Side-chain swaps in a minibinder against a Rhizophagus peptidase A1 domain-containing protein

The target is a peptidase A1 domain-containing protein from Rhizophagus, possibly just one domain of it. The site combines strands, loops and a helix, offering both hydrophobic and polar side chains.

Target sequence: MAYVECKIWPYSISLYDYDIQGRVMKEGRIPHYTTKALIDTSSYKNFVRKSVVDKLGIKYNMPPKDSPFYDPNVLGYTNIELSFQYKGEDSLVSGSDDTDFVVVEEPKADLVFGLQWLWLREAKIDIMKKGIRIFGNFVPFVKK

Starting binder, 66 residues: MRRRPTPEEKARRKAEAYARAEALARELGKTIDPSVIDEQLDFSYEMNLSYDFQISMIESYLRKLR

Co-folded model of the target and the binder:
Amino acid sequence: MAYVECKIWPYSISLYDYDIQGRVMKEGRIPHYTTKALIDTSSYKNFVRKSVVDKLGIKYNMPPKDSPFYDPNVLGYTNIELSFQYKGEDSLVSGSDDTDFVVVEEPKADLVFGLQWLWLREAKIDIMKKGIRIFGNFVPFVKK
Amino acid sequence: MRRRPTPEEKARRKAEAYARAEALARELGKTIDPSVIDEQLDFSYEMNLSYDFQISMIESYLRKLR
Repeated sequence: MAYVECKIWPYSISLYDYDIQGRVMKEGRIPHYTTKALIDTSSYKNFVRKSVVDKLGIKYNMPPKDSPFYDPNVLGYTNIELSFQYKGEDSLVSGSDDTDFVVVEEPKADLVFGLQWLWLREAKIDIMKKGIRIFGNFVPFVKK
Repeated sequence: MRRRPTPEEKARRKAEAYARAEALARELGKTIDPSVIDEQLDFSYEMNLSYDFQISMIESYLRKLR
């Protein structure tokens, strides 16, 4: 199975109350979480584990139960800011990415990137070099 | 986090979502209630979800209709 390392940035100032935002700005730190994401061409949508989003205070929500879009197997939907460390001829280069996720209890990994995400980023899996190109930028696979 | 769309972008995306939803419904031999599209658009704006996610939700709904 193919995993890539990425960072999750749990803050959007507009999504957190004023006290938390004030504490972050005062301390000069922006919390993040480094994790491994599974590349899964057998899924269409992206998934994130509930325990990860809860730990990071990332908010998510679900349509009402009487909505045609309600799904009892889904906990909610959210948008998460990610970043990757790209390997090039120079040192590592960071790039950010805004990604939508389906929040579920027990996904295949902490983060799962599906076929739509790969398609939209013109992804190219390089088996020989053991990584994936996202908009032409190489991200190496890592051990589970 | 992604910037929320302007009112003009929102209107354009709404028209595009209707067109794609109607095209898929026609392909599948199904009919869609416009209020269902409006509901998904409102939810996606509330949660700051992308247009592509919004379309994928509508497509999933249409494929599940009887």

All structures are predicted, and the binding outcomes are computed from their interfaces rather than measured.

Initially, the binder's second and third helices cover target Pro68, Phe69 and Tyr77, while the connecting loop and the N-terminus approach target Asp100. Each step modifies the current lead, at first the starting binder, and is compared with it.

Step 1. The variant p.Arg2Asn/p.Met47Gln/p.Phe53Tyr/p.Tyr61Arg is predicted to bind far worse. It cannot be placed reliably, so its contacts are unknown. The swaps remove the charge that pairs with target Asp100 and add polarity where the binder meets target Tyr60, Tyr77 and Phe69, but none can be blamed individually.

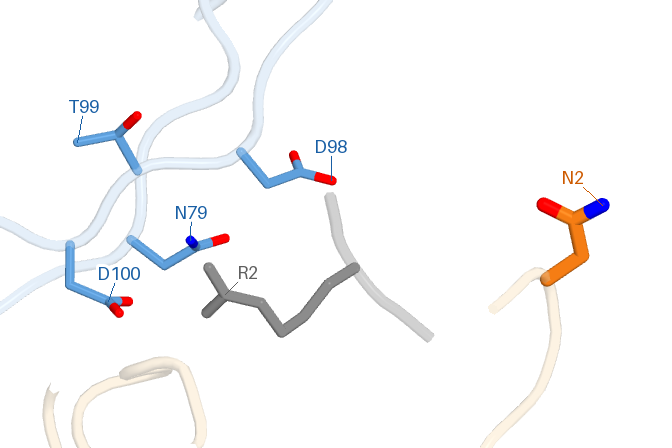
Binder p.Arg2Asn overlaid on the earlier pose near target Asp98 and Asp100, with the old side chain gray, the new one orange and target residues blue. Here and below, any dashes link polar atoms that lie close in one sampled model; some don't hold up in repeat predictions, and the text doesn't count them.

Step 2. With p.Gln40Lys/p.Phe43Asn/p.Tyr61Phe/p.Lys64His, predicted binding is much worse. Again no dependable pose emerges. Binder Phe43 normally rests against target Asn61, Met62, Pro63 and Tyr77, a surface that a small, polar asparagine would probably cover poorly, although the other swaps may contribute.

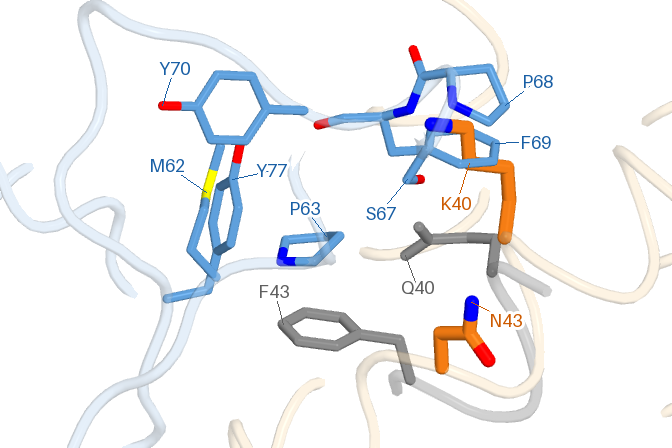
Binder p.Phe43Asn/p.Gln40Lys overlaid on the earlier pose near target Met62, Pro63, Phe69 and Tyr77.

Step 3. The combination p.Met47Arg/p.Ser50Ala/p.Asp52Glu/p.Tyr61Lys is also predicted to bind far worse. Its placement is uncertain. Alanine lacks the hydroxyl with which binder Ser50 hydrogen-bonds to target Asp100, and lysine replaces a ring lying against target Pro68 and Phe69; either loss could matter.

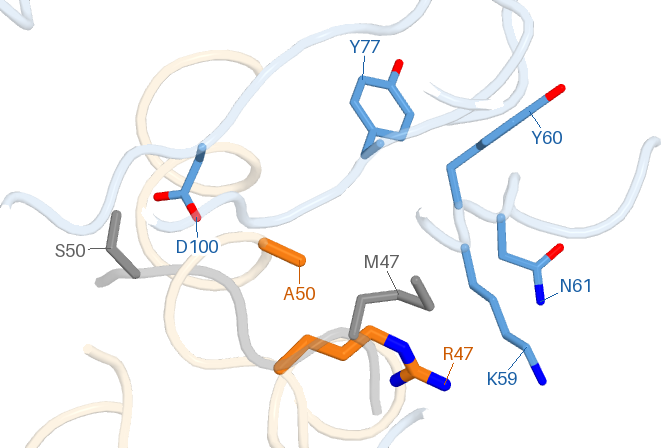
Binder p.Met47Arg/p.Ser50Ala overlaid on the earlier pose near target Tyr60, Asn61 and Asp100.

Step 4. The single swap p.Ser60Glu is predicted to bind better and becomes the current lead. Serine in the binder's third helix only grazes target Lys45, whereas the longer, negatively charged glutamate forms a salt bridge with it. Binder Phe53 and Met57 now also contact that lysine, suggesting that the charge pair helps settle it against the helix.

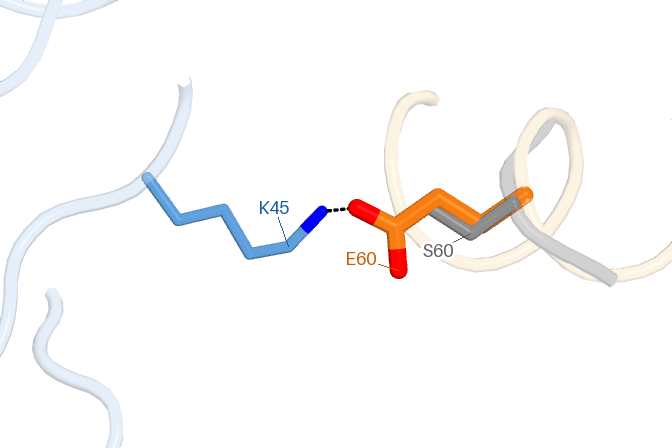
Binder p.Ser60Glu beside target Lys45.

Step 5. Predicted binding is better again with p.Gln40Trp/p.Asp52Ser, and both swaps are carried forward. The broad indole ring in the binder's second helix keeps glutamine's contact with target Phe69 and extends to Pro63, plausibly burying more hydrophobic surface. Binder Ser52 retains a backbone hydrogen bond to target Gln116 but leaves Leu120. The gain comes despite binder Arg2 losing its polar links to target Asp98 and Asp100.

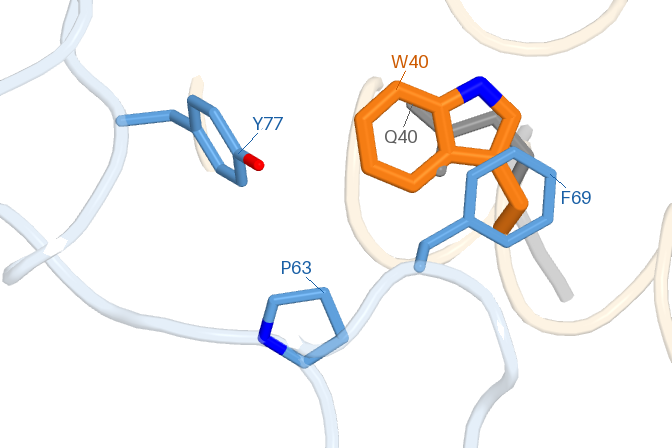
Binder p.Gln40Trp beside target Pro63, Phe69 and Tyr77.

Step 6. The reversion p.Ser52Asp is predicted to bind about equally well and is not kept. Aspartate restores contact with target Leu120, while the backbone bond to Gln116 persists. This implies that binder Trp40 accounts for the preceding gain.

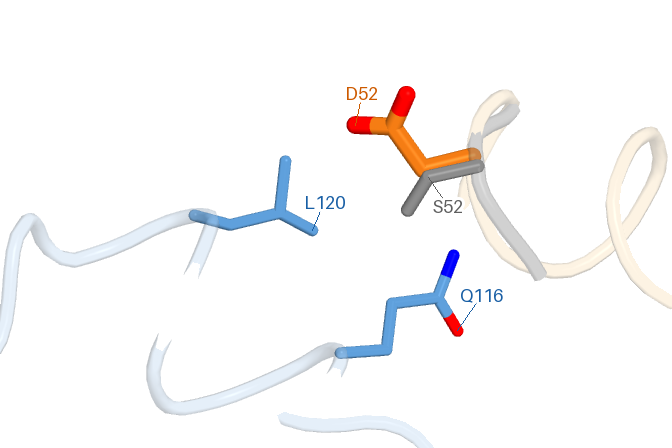
Binder p.Ser52Asp beside target Gln116 and Leu120.

Step 7. For p.Trp40Leu/p.Ser50Tyr, the prediction is far worse binding. Leucine reaches target Phe69 but not Pro63. In the binder's connecting loop, tyrosine lies against target Asp98 and Asp100 and keeps the backbone bond to Asp100, but loses serine's side-chain bond. Binder Met57 also leaves target Lys45. New contacts with target Ser67 and Tyr44 evidently do not compensate.

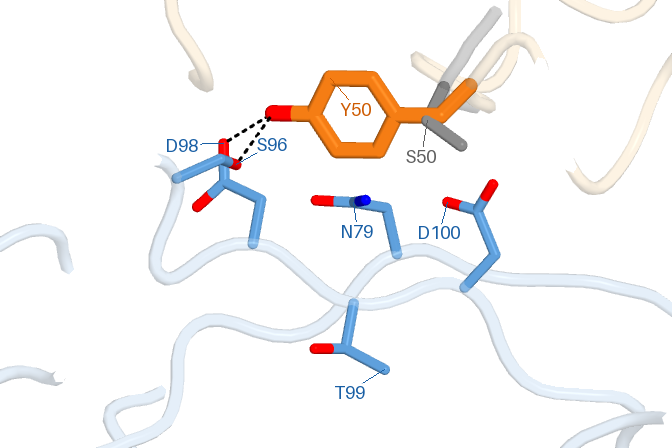
Binder p.Ser50Tyr beside target Asp98, Thr99 and Asp100.

Step 8. The set p.Trp40Phe/p.Ser50His/p.Ser52Leu/p.Met57Gln is predicted to bind much worse. Phenylalanine preserves tryptophan's partners and leucine adds target Leu120, but histidine forfeits the side-chain bond to target Asp100. Glutamine trades methionine's packing against target Lys45, Phe69 and Tyr77 for hydrogen bonds to Lys45 and Tyr77. These may be a poor substitute for nonpolar burial, though the effects cannot be separated.

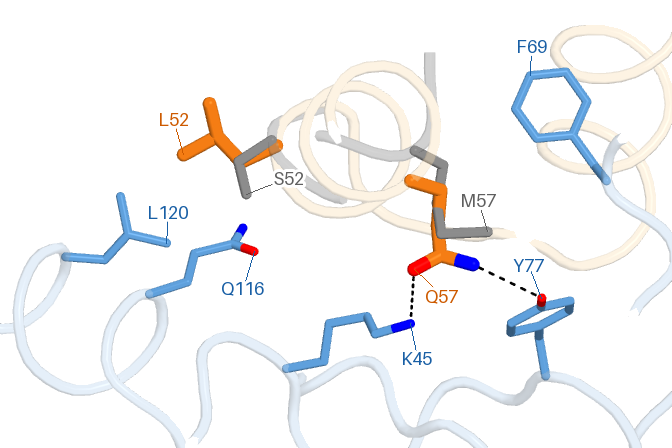
Binder p.Met57Gln/p.Ser52Leu with target Lys45, Phe69, Tyr77, Gln116 and Leu120.

Step 9. The variant p.Met1Gly/p.Met47Val/p.Ser52Asp/p.Leu62Ile is predicted to bind better and becomes the current lead. The binder's N-terminal backbone exchanges a hydrogen bond with target Ile13 for bonds to Ser12 and Glu81, and binder Arg2 regains its links to target Asp98 and Asp100. Valine keeps target Asn61 and exchanges Tyr60 for Tyr77, while the backbones of binder Val47 and Asn48 bond to target Asn79. Binder Trp40 loses target Pro63.

Binder Asp52 was neutral earlier and Ile62 makes no persistent target contact. The smaller residues at binder positions 1 and 47 are therefore the likelier contributors, perhaps by letting the backbone approach closely.

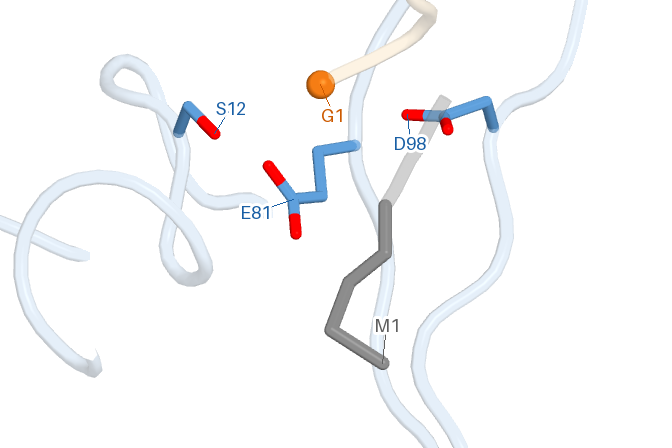
Binder p.Met1Gly near target Ser12, Glu81 and Asp98, with the old binder overlaid on the new pose.

Step 10. Far worse binding is predicted for p.Gly1Tyr/p.Phe43Trp/p.Met57Val/p.Ile58Met. Tyrosine contacts target Leu15 in place of the bonds to Ser12 and Glu81. Tryptophan keeps phenylalanine's partners, and binder position 58 still only brushes target Phe69. The shorter valine retains target Phe69 but misses Lys45 and Tyr77. Binder Val47 also loses its bond to target Asn79, and binder Leu49 leaves target Thr78 and Asp100, suggesting a widespread loosening.

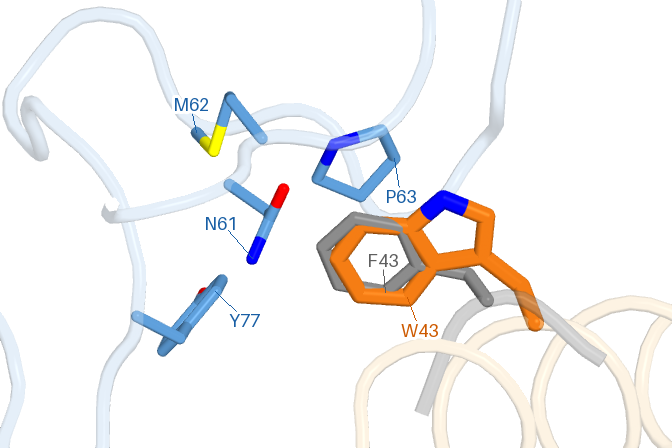
Binder p.Phe43Trp beside target Asn61, Met62, Pro63 and Tyr77.

Step 11. The combination p.Arg2Tyr/p.Val36Leu/p.Phe43Trp/p.Val47Ser is predicted to bind worse. Tyrosine cannot maintain the salt bridge to target Asp100, and leucine keeps target Pro68 but loses Phe69. Tryptophan again finds no new partner. Serine only skims target Asn61, without valine's Tyr77 packing or Asn79 bond, so smallness alone seems insufficient at binder position 47.

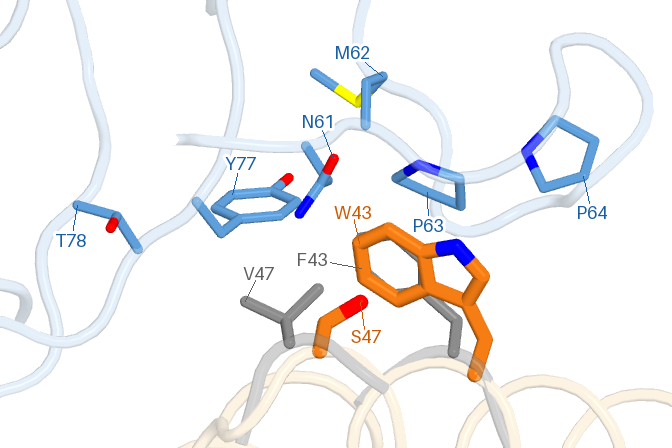
Binder p.Phe43Trp/p.Val47Ser beside target Asn61, Met62, Pro63 and Tyr77.

Step 12. With p.Gly1Arg/p.Leu49Asn, the design is predicted to bind far worse. Arginine gives up the bonds to target Ser12 and Glu81, and neighboring binder Arg2 loses its salt bridge. Asparagine hydrogen-bonds to target Asp100 and the Thr78 backbone, replacing leucine's packing against those residues and Tyr77. Terminal bulk, lost hydrophobic contact or both may be responsible.

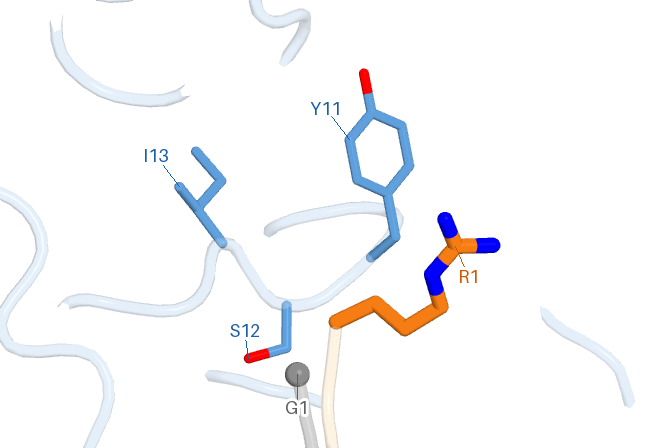
Binder p.Gly1Arg near target Tyr11, Ser12 and Ile13, with the old binder overlaid on the new pose.

Step 13. Predicted binding is worse for p.Arg3Lys/p.Asp52Ala. Neither residue at binder position 3 engages the target consistently. Alanine keeps the backbone bond to target Gln116 but loses Leu120, and binder Gly1 loses target Glu81. Serine also lacked the Leu120 contact without penalty, so the contacts do not clearly explain this result.

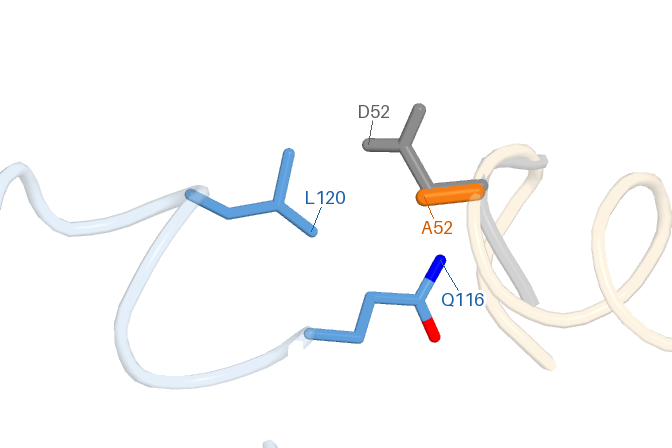
Binder p.Asp52Ala beside target Gln116 and Leu120.

Step 14. On its own, p.Phe43Leu is predicted to bind far worse. Leucine still meets target Asn61, Met62 and Pro63 but misses Tyr77, suggesting that a ring is needed to span this patch. Binder Trp40 picks up target Tyr77, apparently without compensating, and binder Arg2 shifts its salt bridge from target Asp100 to Asp98.

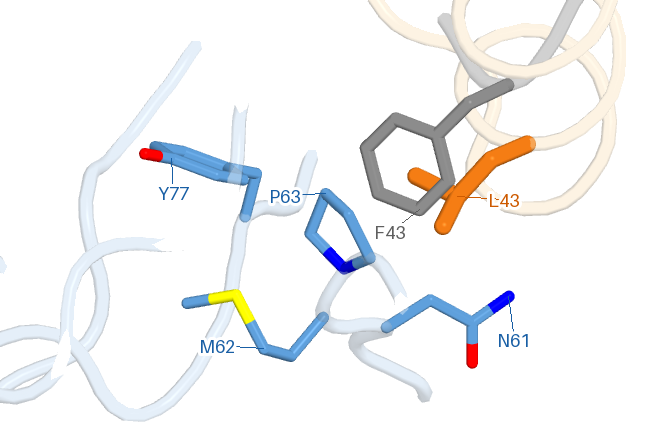
Binder p.Phe43Leu beside target Asn61, Met62, Pro63 and Tyr77.

Step 15. The swap p.Trp40Tyr yields much worse predicted binding. Both rings lie against target Phe69, so the contacts do not account for the drop. Tryptophan's larger nonpolar face may matter.

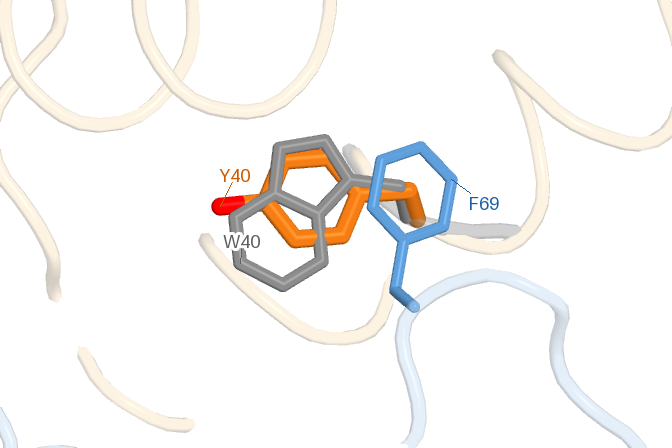
Binder p.Trp40Tyr beside target Phe69.

Step 16. Alone, p.Arg2Tyr is predicted to bind worse. Tyrosine rests against target Leu15 and Asp98, losing arginine's Asp100 salt bridge and Asp98 backbone bond. The pose shifts, with binder Gly1 leaving target Ser12 and Glu81, and binder Val36 leaving target Phe69. A positive charge probably helps secure this terminus beside the acidic strand.

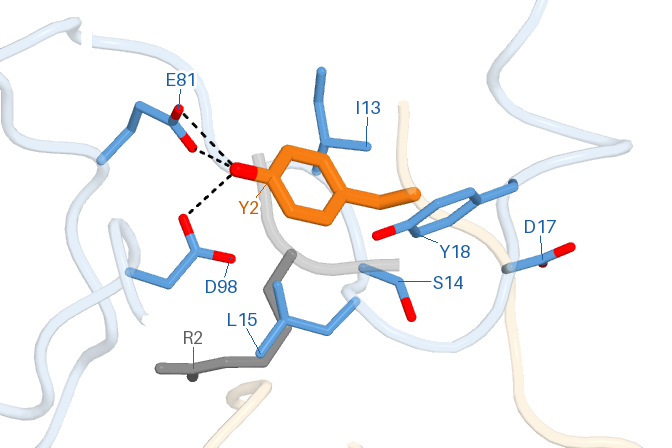
Binder p.Arg2Tyr near target Leu15, Glu81 and Asp98, with the old binder overlaid on the new pose.

The best design comes from step 9. It carries p.Met1Gly/p.Gln40Trp/p.Met47Val/p.Ser60Glu/p.Leu62Ile, has a confidently modelled interface, and is predicted to bind far better than the starting binder.

Final sequence: GRRRPTPEEKARRKAEAYARAEALARELGKTIDPSVIDEWLDFSYEVNLSYDFQISMIEEYIRKLR

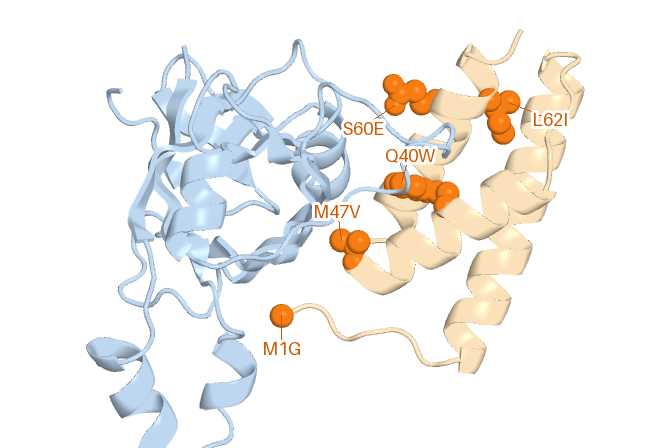
The final complex, with the target pale blue, the binder pale orange and side chains that differ from the start as orange spheres.

The predictions favor broad hydrophobic coverage of target Pro63, Pro68, Phe69 and Tyr77. Binder Phe43 and Trp40 have the clearest support, with Val36, Val47, Leu49, Phe53, Met57 and Tyr61 completing the surface. Around it, they favor binder Arg2 and Ser50 facing target Asp100, and Gly1 bonding through its backbone to target Ser12 and Glu81. Binder Glu60 is favored near target Lys45, although in the final model that lysine hydrogen-bonds to binder Ser56 and the salt bridge is not evident. Binder position 52 bonds to target Gln116 through its backbone and accepts aspartate or serine.

The predictions disfavor the binder swaps p.Phe43Leu, p.Trp40Tyr and p.Arg2Tyr individually. Less certainly, because the evidence comes from combined swaps, they argue against bulky residues at binder positions 1 and 50, and against polar replacements at binder positions 47, 49, 57 and 61, even where these offer new hydrogen bonds.